The target is a thermonuclease family protein from Georhizobium profundi.

Target sequence, possibly a single domain: MITMLMTLPDCTGPNRAERGLTCLVDGDTGWESGRNWRYEGIDAPEISRPECEREKVLGHMATDRLRELMAGGYEIEWLDRSGRYGRELATIRLADGRDAGEVLIADGLAQRWPNEGNIWCGR

Starting nanobody, numbered sequentially along the chain: QVQLVESGGGLVQAGGSLRLACIASGRSISTDVMAWFRQAPGKEREFVAAISRIGSVTYYGESVKGRFTISRDNAKNTVYLQMNRLKPEDTAVYFCAAFYLYRSVSSGPSYLEFWGQGTQVTVSS

Every structure and binding outcome here comes from computational prediction, with no measurement behind it.

## Design 1: Y111R

In the starting nanobody, which is the first template, Y111 of CDR3 lies against target R54, L58 and W120. Replacing it with arginine is expected to leave affinity about the same. The arginine finds no lasting partner, which suggests that the tyrosine's contacts are dispensable in this setting. The template keeps Y111.

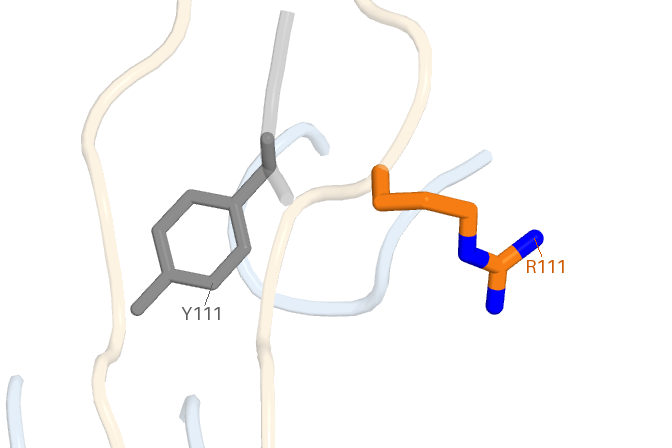
Y111R, with the old binder overlaid on the new pose, has the old side chain in gray and the new in orange, while target residues, blue in other close-ups, are too distant to be drawn. The close-ups each come from a single predicted structure, whose polar contacts are dashed; the text counts only contacts that most of the models share.

## Design 2: F99W

F99 in CDR3 rests against R54 on a target helix. Tryptophan here is predicted to boost binding greatly. It keeps the contact with R54 and extends to target V57 and L58, probably because its larger ring system covers nonpolar surface that phenylalanine cannot reach. Elsewhere, binder F47 meets target E53, and binder S56 gains a hydrogen bond to target D107. This design becomes the template.

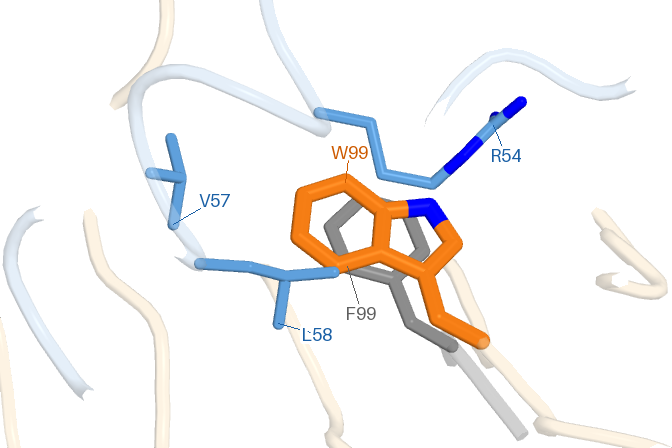
F99W is shown with target R54, V57 and L58.

## Design 3: G108S

Binder G108, a CDR3 residue with no stable target contact, becomes serine. Predicted binding is essentially unchanged. The serine only grazes target E116, while binder L101 and P109 lose their contacts with target I119, apparently at little cost. The glycine stays.

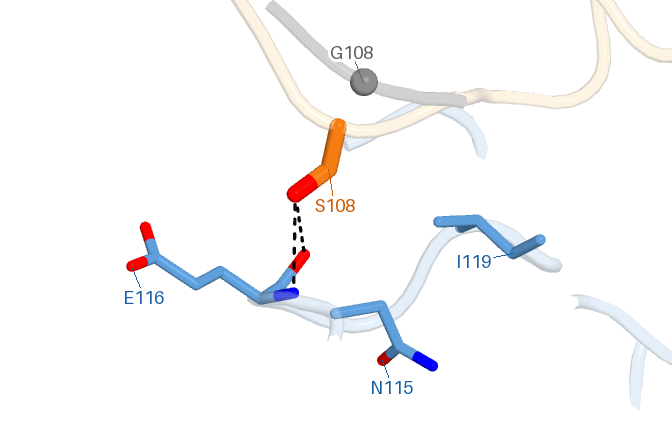
G108S appears beside target N115, E116 and I119.

## Design 4: L101Y

In the template, L101 of CDR3 leans on target I119. A tyrosine in its place is expected neither to enhance nor to reduce affinity. The ring meets the same isoleucine, so its extra size seems to add no useful packing, and the mutation is set aside.

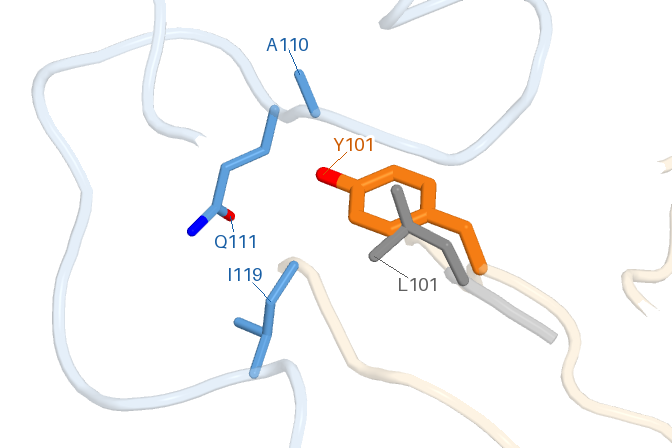
L101Y is drawn with target A110, Q111 and I119.

## Design 5: Y59D+G108L

Y59 in CDR2 spans target V57, H60 and M61, whereas binder G108 has no regular partner. Changing them to aspartate and leucine, respectively, is predicted to diminish binding sharply. Of the tyrosine's contacts, D59 keeps only M61, and its negative charge lies near that of target D64. Binder L108 reaches target E116, and binder I54 meets target D107. Lost aromatic packing and charge repulsion plausibly outweigh these additions, although the leucine's own effect is not isolated. Neither mutation is kept.

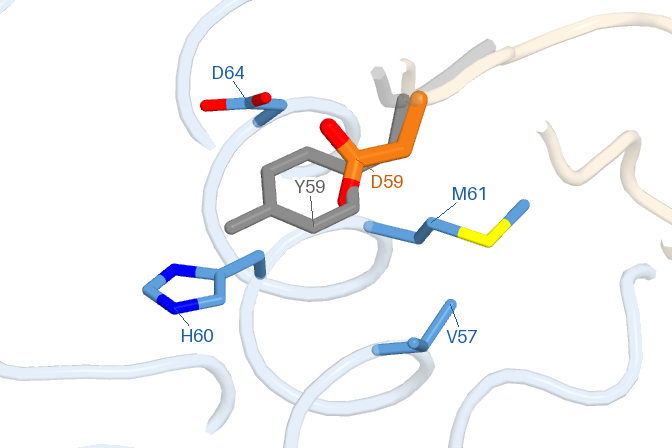
Y59D is shown among target V57, H60, M61 and D64.

## Design 6: I51Y+P109I

This design puts tyrosine at I51 of CDR2, which just brushes target M61, and isoleucine at P109 of CDR3, which sits against target I119. Expected affinity hardly moves. Both new residues keep the old contacts, but the nanobody shifts on the target. Binder R53 and Y59 gain hydrogen bonds to the target's D107 backbone and H60, respectively, while binder S56 loses its bond to D107 and nearby packing is rearranged. The gains and losses may cancel, and the template stands.

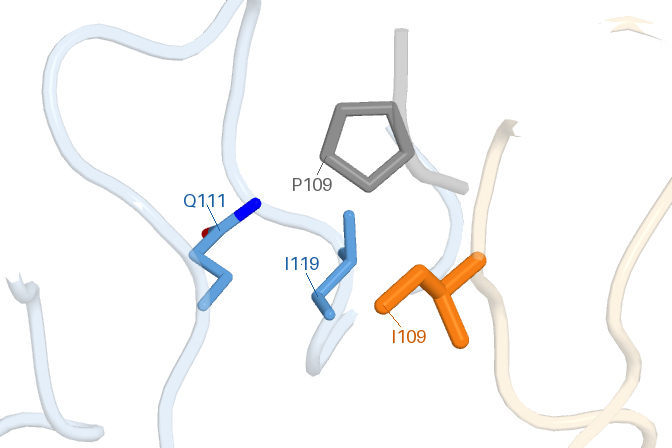
P109I appears with target Q111 and I119.

## Design 7: P109S

Binder P109, resting on target I119, now becomes serine. The prediction is for similar binding. Serine still contacts I119, although binder L101 no longer does, so the rigid proline ring appears unnecessary here. The mutation is not carried forward.

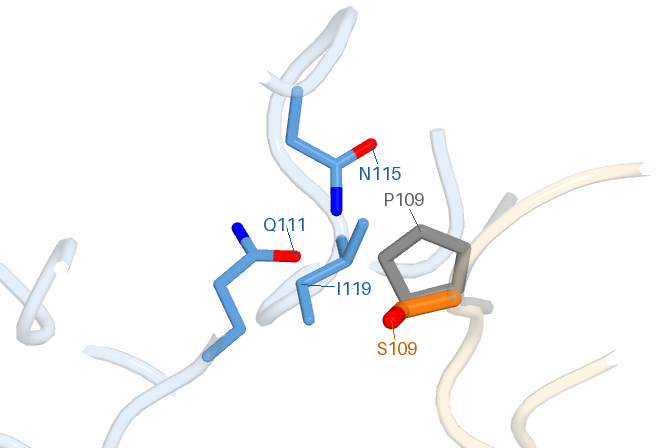
P109S is drawn near target Q111, N115 and I119.

## Design 8: P109E+S110V

In CDR3, P109 contacts target I119 and S110 skims it. Substituting glutamate and valine is expected to make little difference to affinity. E109 turns to target Q111, packing against it and forming a hydrogen bond, while V110 has no persistent contact. A hydrogen bond often adds little when it merely replaces bonds to water, as may happen here. The template is retained.

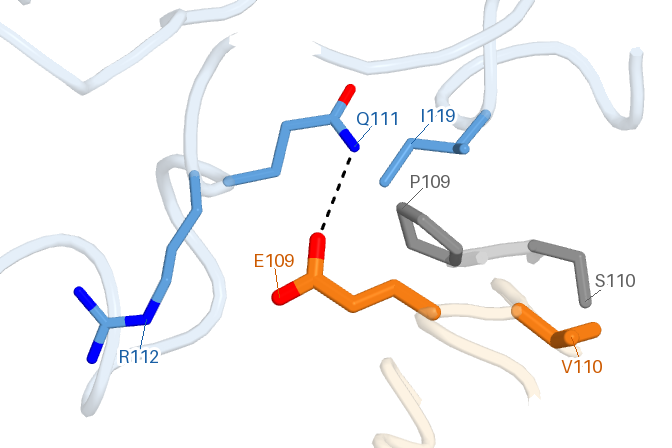
P109E+S110V is shown with target Q111, R112 and I119.

## Design 9: R53S

R53 in CDR2 donates a hydrogen bond to the backbone of target A106 and lies against target D107. With serine here, predicted binding stays level. S53 bonds to the backbones of both residues and to the D107 side chain. Its neighbors S52 and I54 also gain contacts, but binder F47 leaves target E53, and binder L101 and P109 leave target I119. The richer polar network may only offset the lost packing, and the template keeps R53.

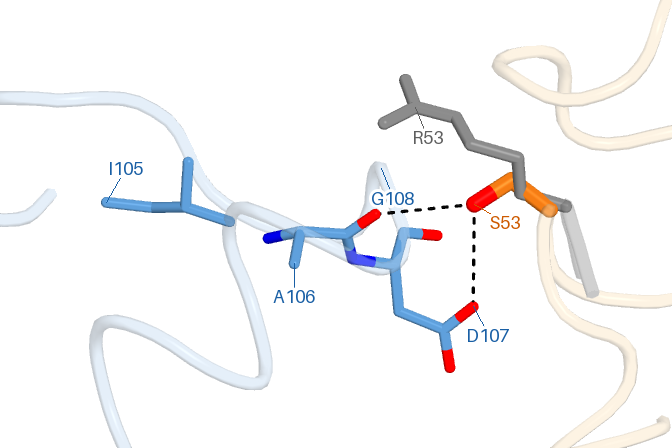
R53S appears alongside target I105, A106, D107 and G108.

## Design 10: W99D+P109M

Binder W99 covers target R54, V57 and L58, and binder P109 touches target I119. Exchanging them for aspartate and methionine is expected to reduce affinity severely. D99 forms a salt bridge with R54 but gives up V57 and L58, while M109 contacts target Q111 and I119. Binder F37, L101 and Y111 also lose packing. Since other replacements of P109 are tolerated, W99D is the likelier cause, though it is not tested alone. A salt bridge seems a poor substitute for broad nonpolar coverage. Both mutations are discarded.

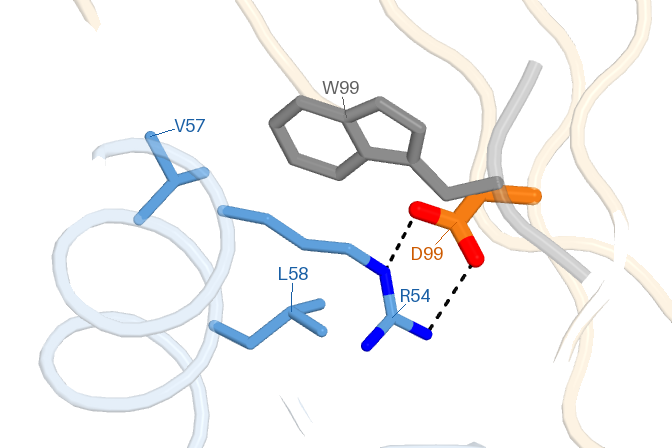
W99D is drawn with target R54, V57 and L58.

## Design 11: V33I+L112I

V33 in CDR1 sits against target L58 and M61, while L112 in CDR3 makes no consistent contact. Converting both to isoleucine is predicted to boost binding. I33 has the same partners as the valine, I112 still has none, and binder S56 and L101 lose their contacts with target D107 and I119, respectively. The contacts therefore do not explain the gain. The extra carbon at position 33 may fill space more snugly, or I112 may influence the loop's shape, but the effects cannot be separated. Both mutations join F99W in the template.

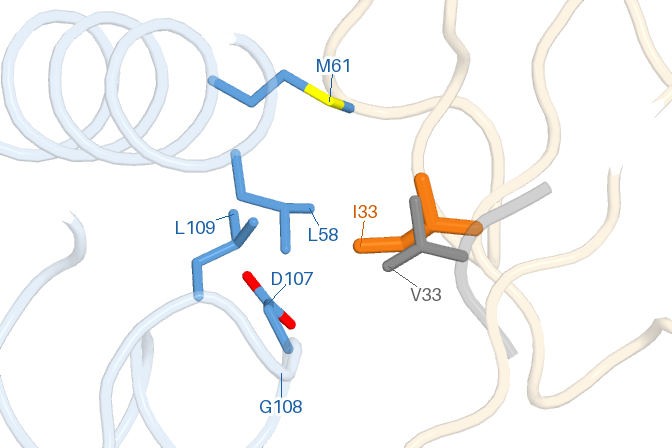
V33I is shown with target L58, M61, D107, G108 and L109.

## Design 12: P109S

In the updated template, binder P109 still meets target I119 and is again changed to serine. No appreciable change in affinity is expected. This time serine only grazes I119, and framework residue F37 parts from target E53, suggesting that neither contact contributes much. The proline remains.

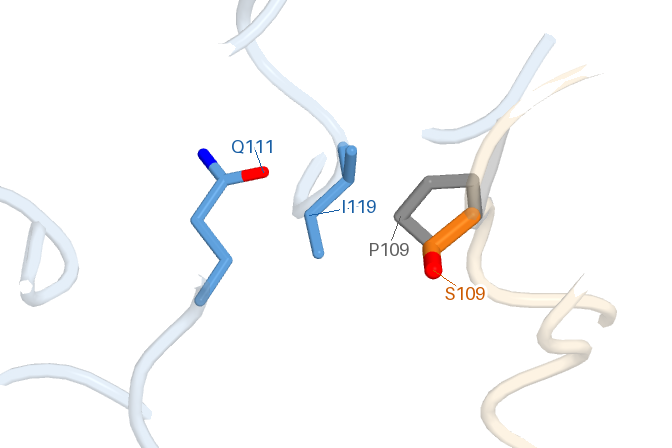
P109S appears next to target Q111 and I119.

## Design 13: Y100E+Y102D

The CDR3 tyrosines Y100 and Y102, neither in sustained contact with the target, become glutamate and aspartate. Binding is predicted to hold steady. The acidic residues also find no partners, which probably explains why so drastic a chemical change is tolerated, even though binder P109 slips off target I119. The pair is not adopted.

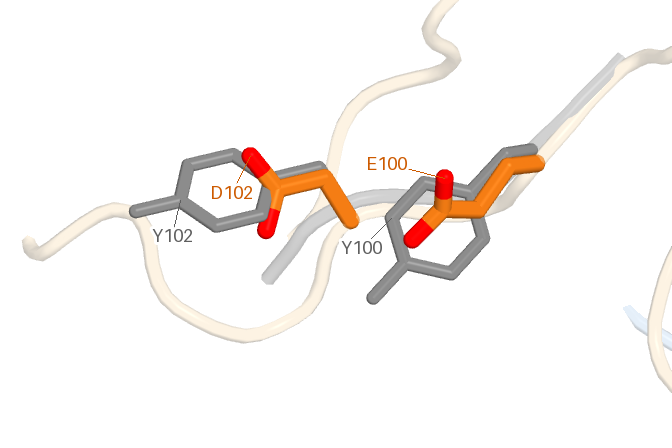
Y100E+Y102D is shown with no target residue near enough to draw.

## Design 14: S110R

S110 of CDR3, in glancing contact with target I119, is replaced by arginine. Expected affinity remains close to the template's. R110 only brushes target I119 and R123, probably too lightly to matter. Binder R53 gains a hydrogen bond to the backbone of target D107, while binder P109 loses its contact with I119. The template keeps S110.

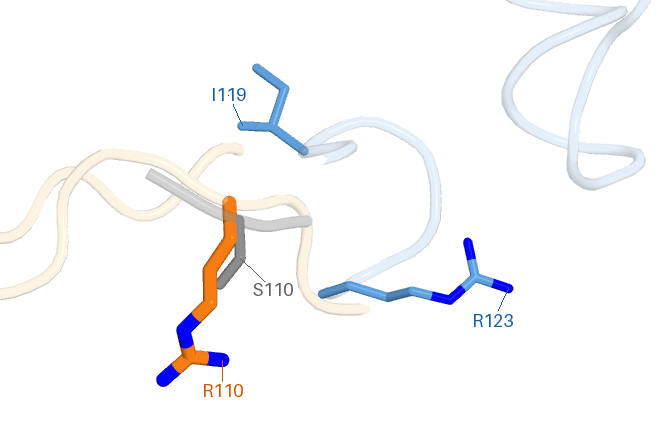
S110R is drawn beside target I119 and R123.

## Design 15: R53G

Glycine removes the side chain of binder R53, which bonds to the backbone of target A106 and rests on target D107. The mutation is expected to enhance affinity. G53 has no stable contact of its own, but binder S56 gains a hydrogen bond to target E68, and binder F37 leaves target E53. Shedding arginine's bulk and charge is an incomplete explanation, because serine does that too without benefit, albeit in an earlier template. Glycine's backbone freedom may let CDR2 settle more favorably. This mutation is kept.

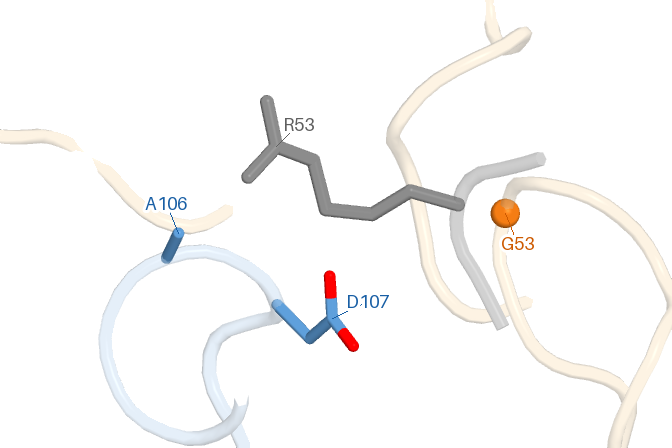
R53G appears with target A106 and D107.

## What the predictions favor

The best design is V33I+R53G+F99W+L112I. Its interface is modelled with confidence, and it is predicted to bind far better than the starting nanobody.

Final sequence: QVQLVESGGGLVQAGGSLRLACIASGRSISTDIMAWFRQAPGKEREFVAAISGIGSVTYYGESVKGRFTISRDNAKNTVYLQMNRLKPEDTAVYFCAAWYLYRSVSSGPSYIEFWGQGTQVTVSS

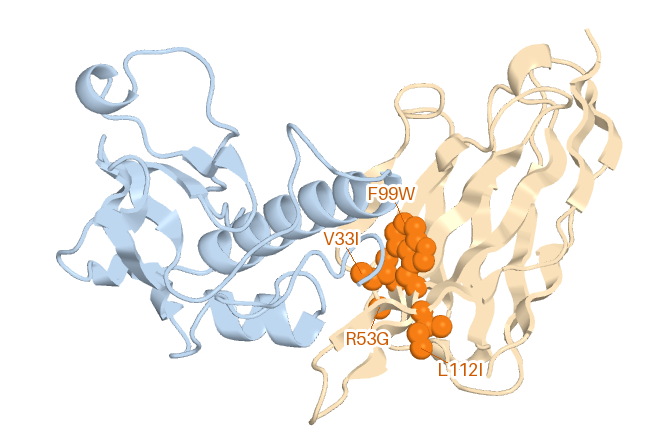
The final complex shows the target in pale blue and the binder in pale orange, with side chains that differ from the start as orange spheres.

The predictions favor nonpolar coverage of the target helix bearing V57, L58 and M61. The clearest preference is for a large aromatic residue, tryptophan, at binder position 99. Around it, the binder's aromatic F47 and Y59 and aliphatic I33, A50 and V57 line the same helix, with I33 favored as a pair with I112. Polar contacts border this patch: the acidic binder E113 pairs with target R54, and binder S56 bonds to target E68. Binder R103 and Y111 bond to the target backbone at A106 and G108, respectively. At binder position 53, glycine is preferred even though it makes no lasting contact.

The changes to avoid are aspartates in place of the aromatics at binder positions 59 and 99, each part of a double mutant with much weaker predicted binding. The substitutions tried at binder positions 100 to 102 and 108 to 111 make little difference, so the predictions place more value on covering the helix than on adding contacts around target I119.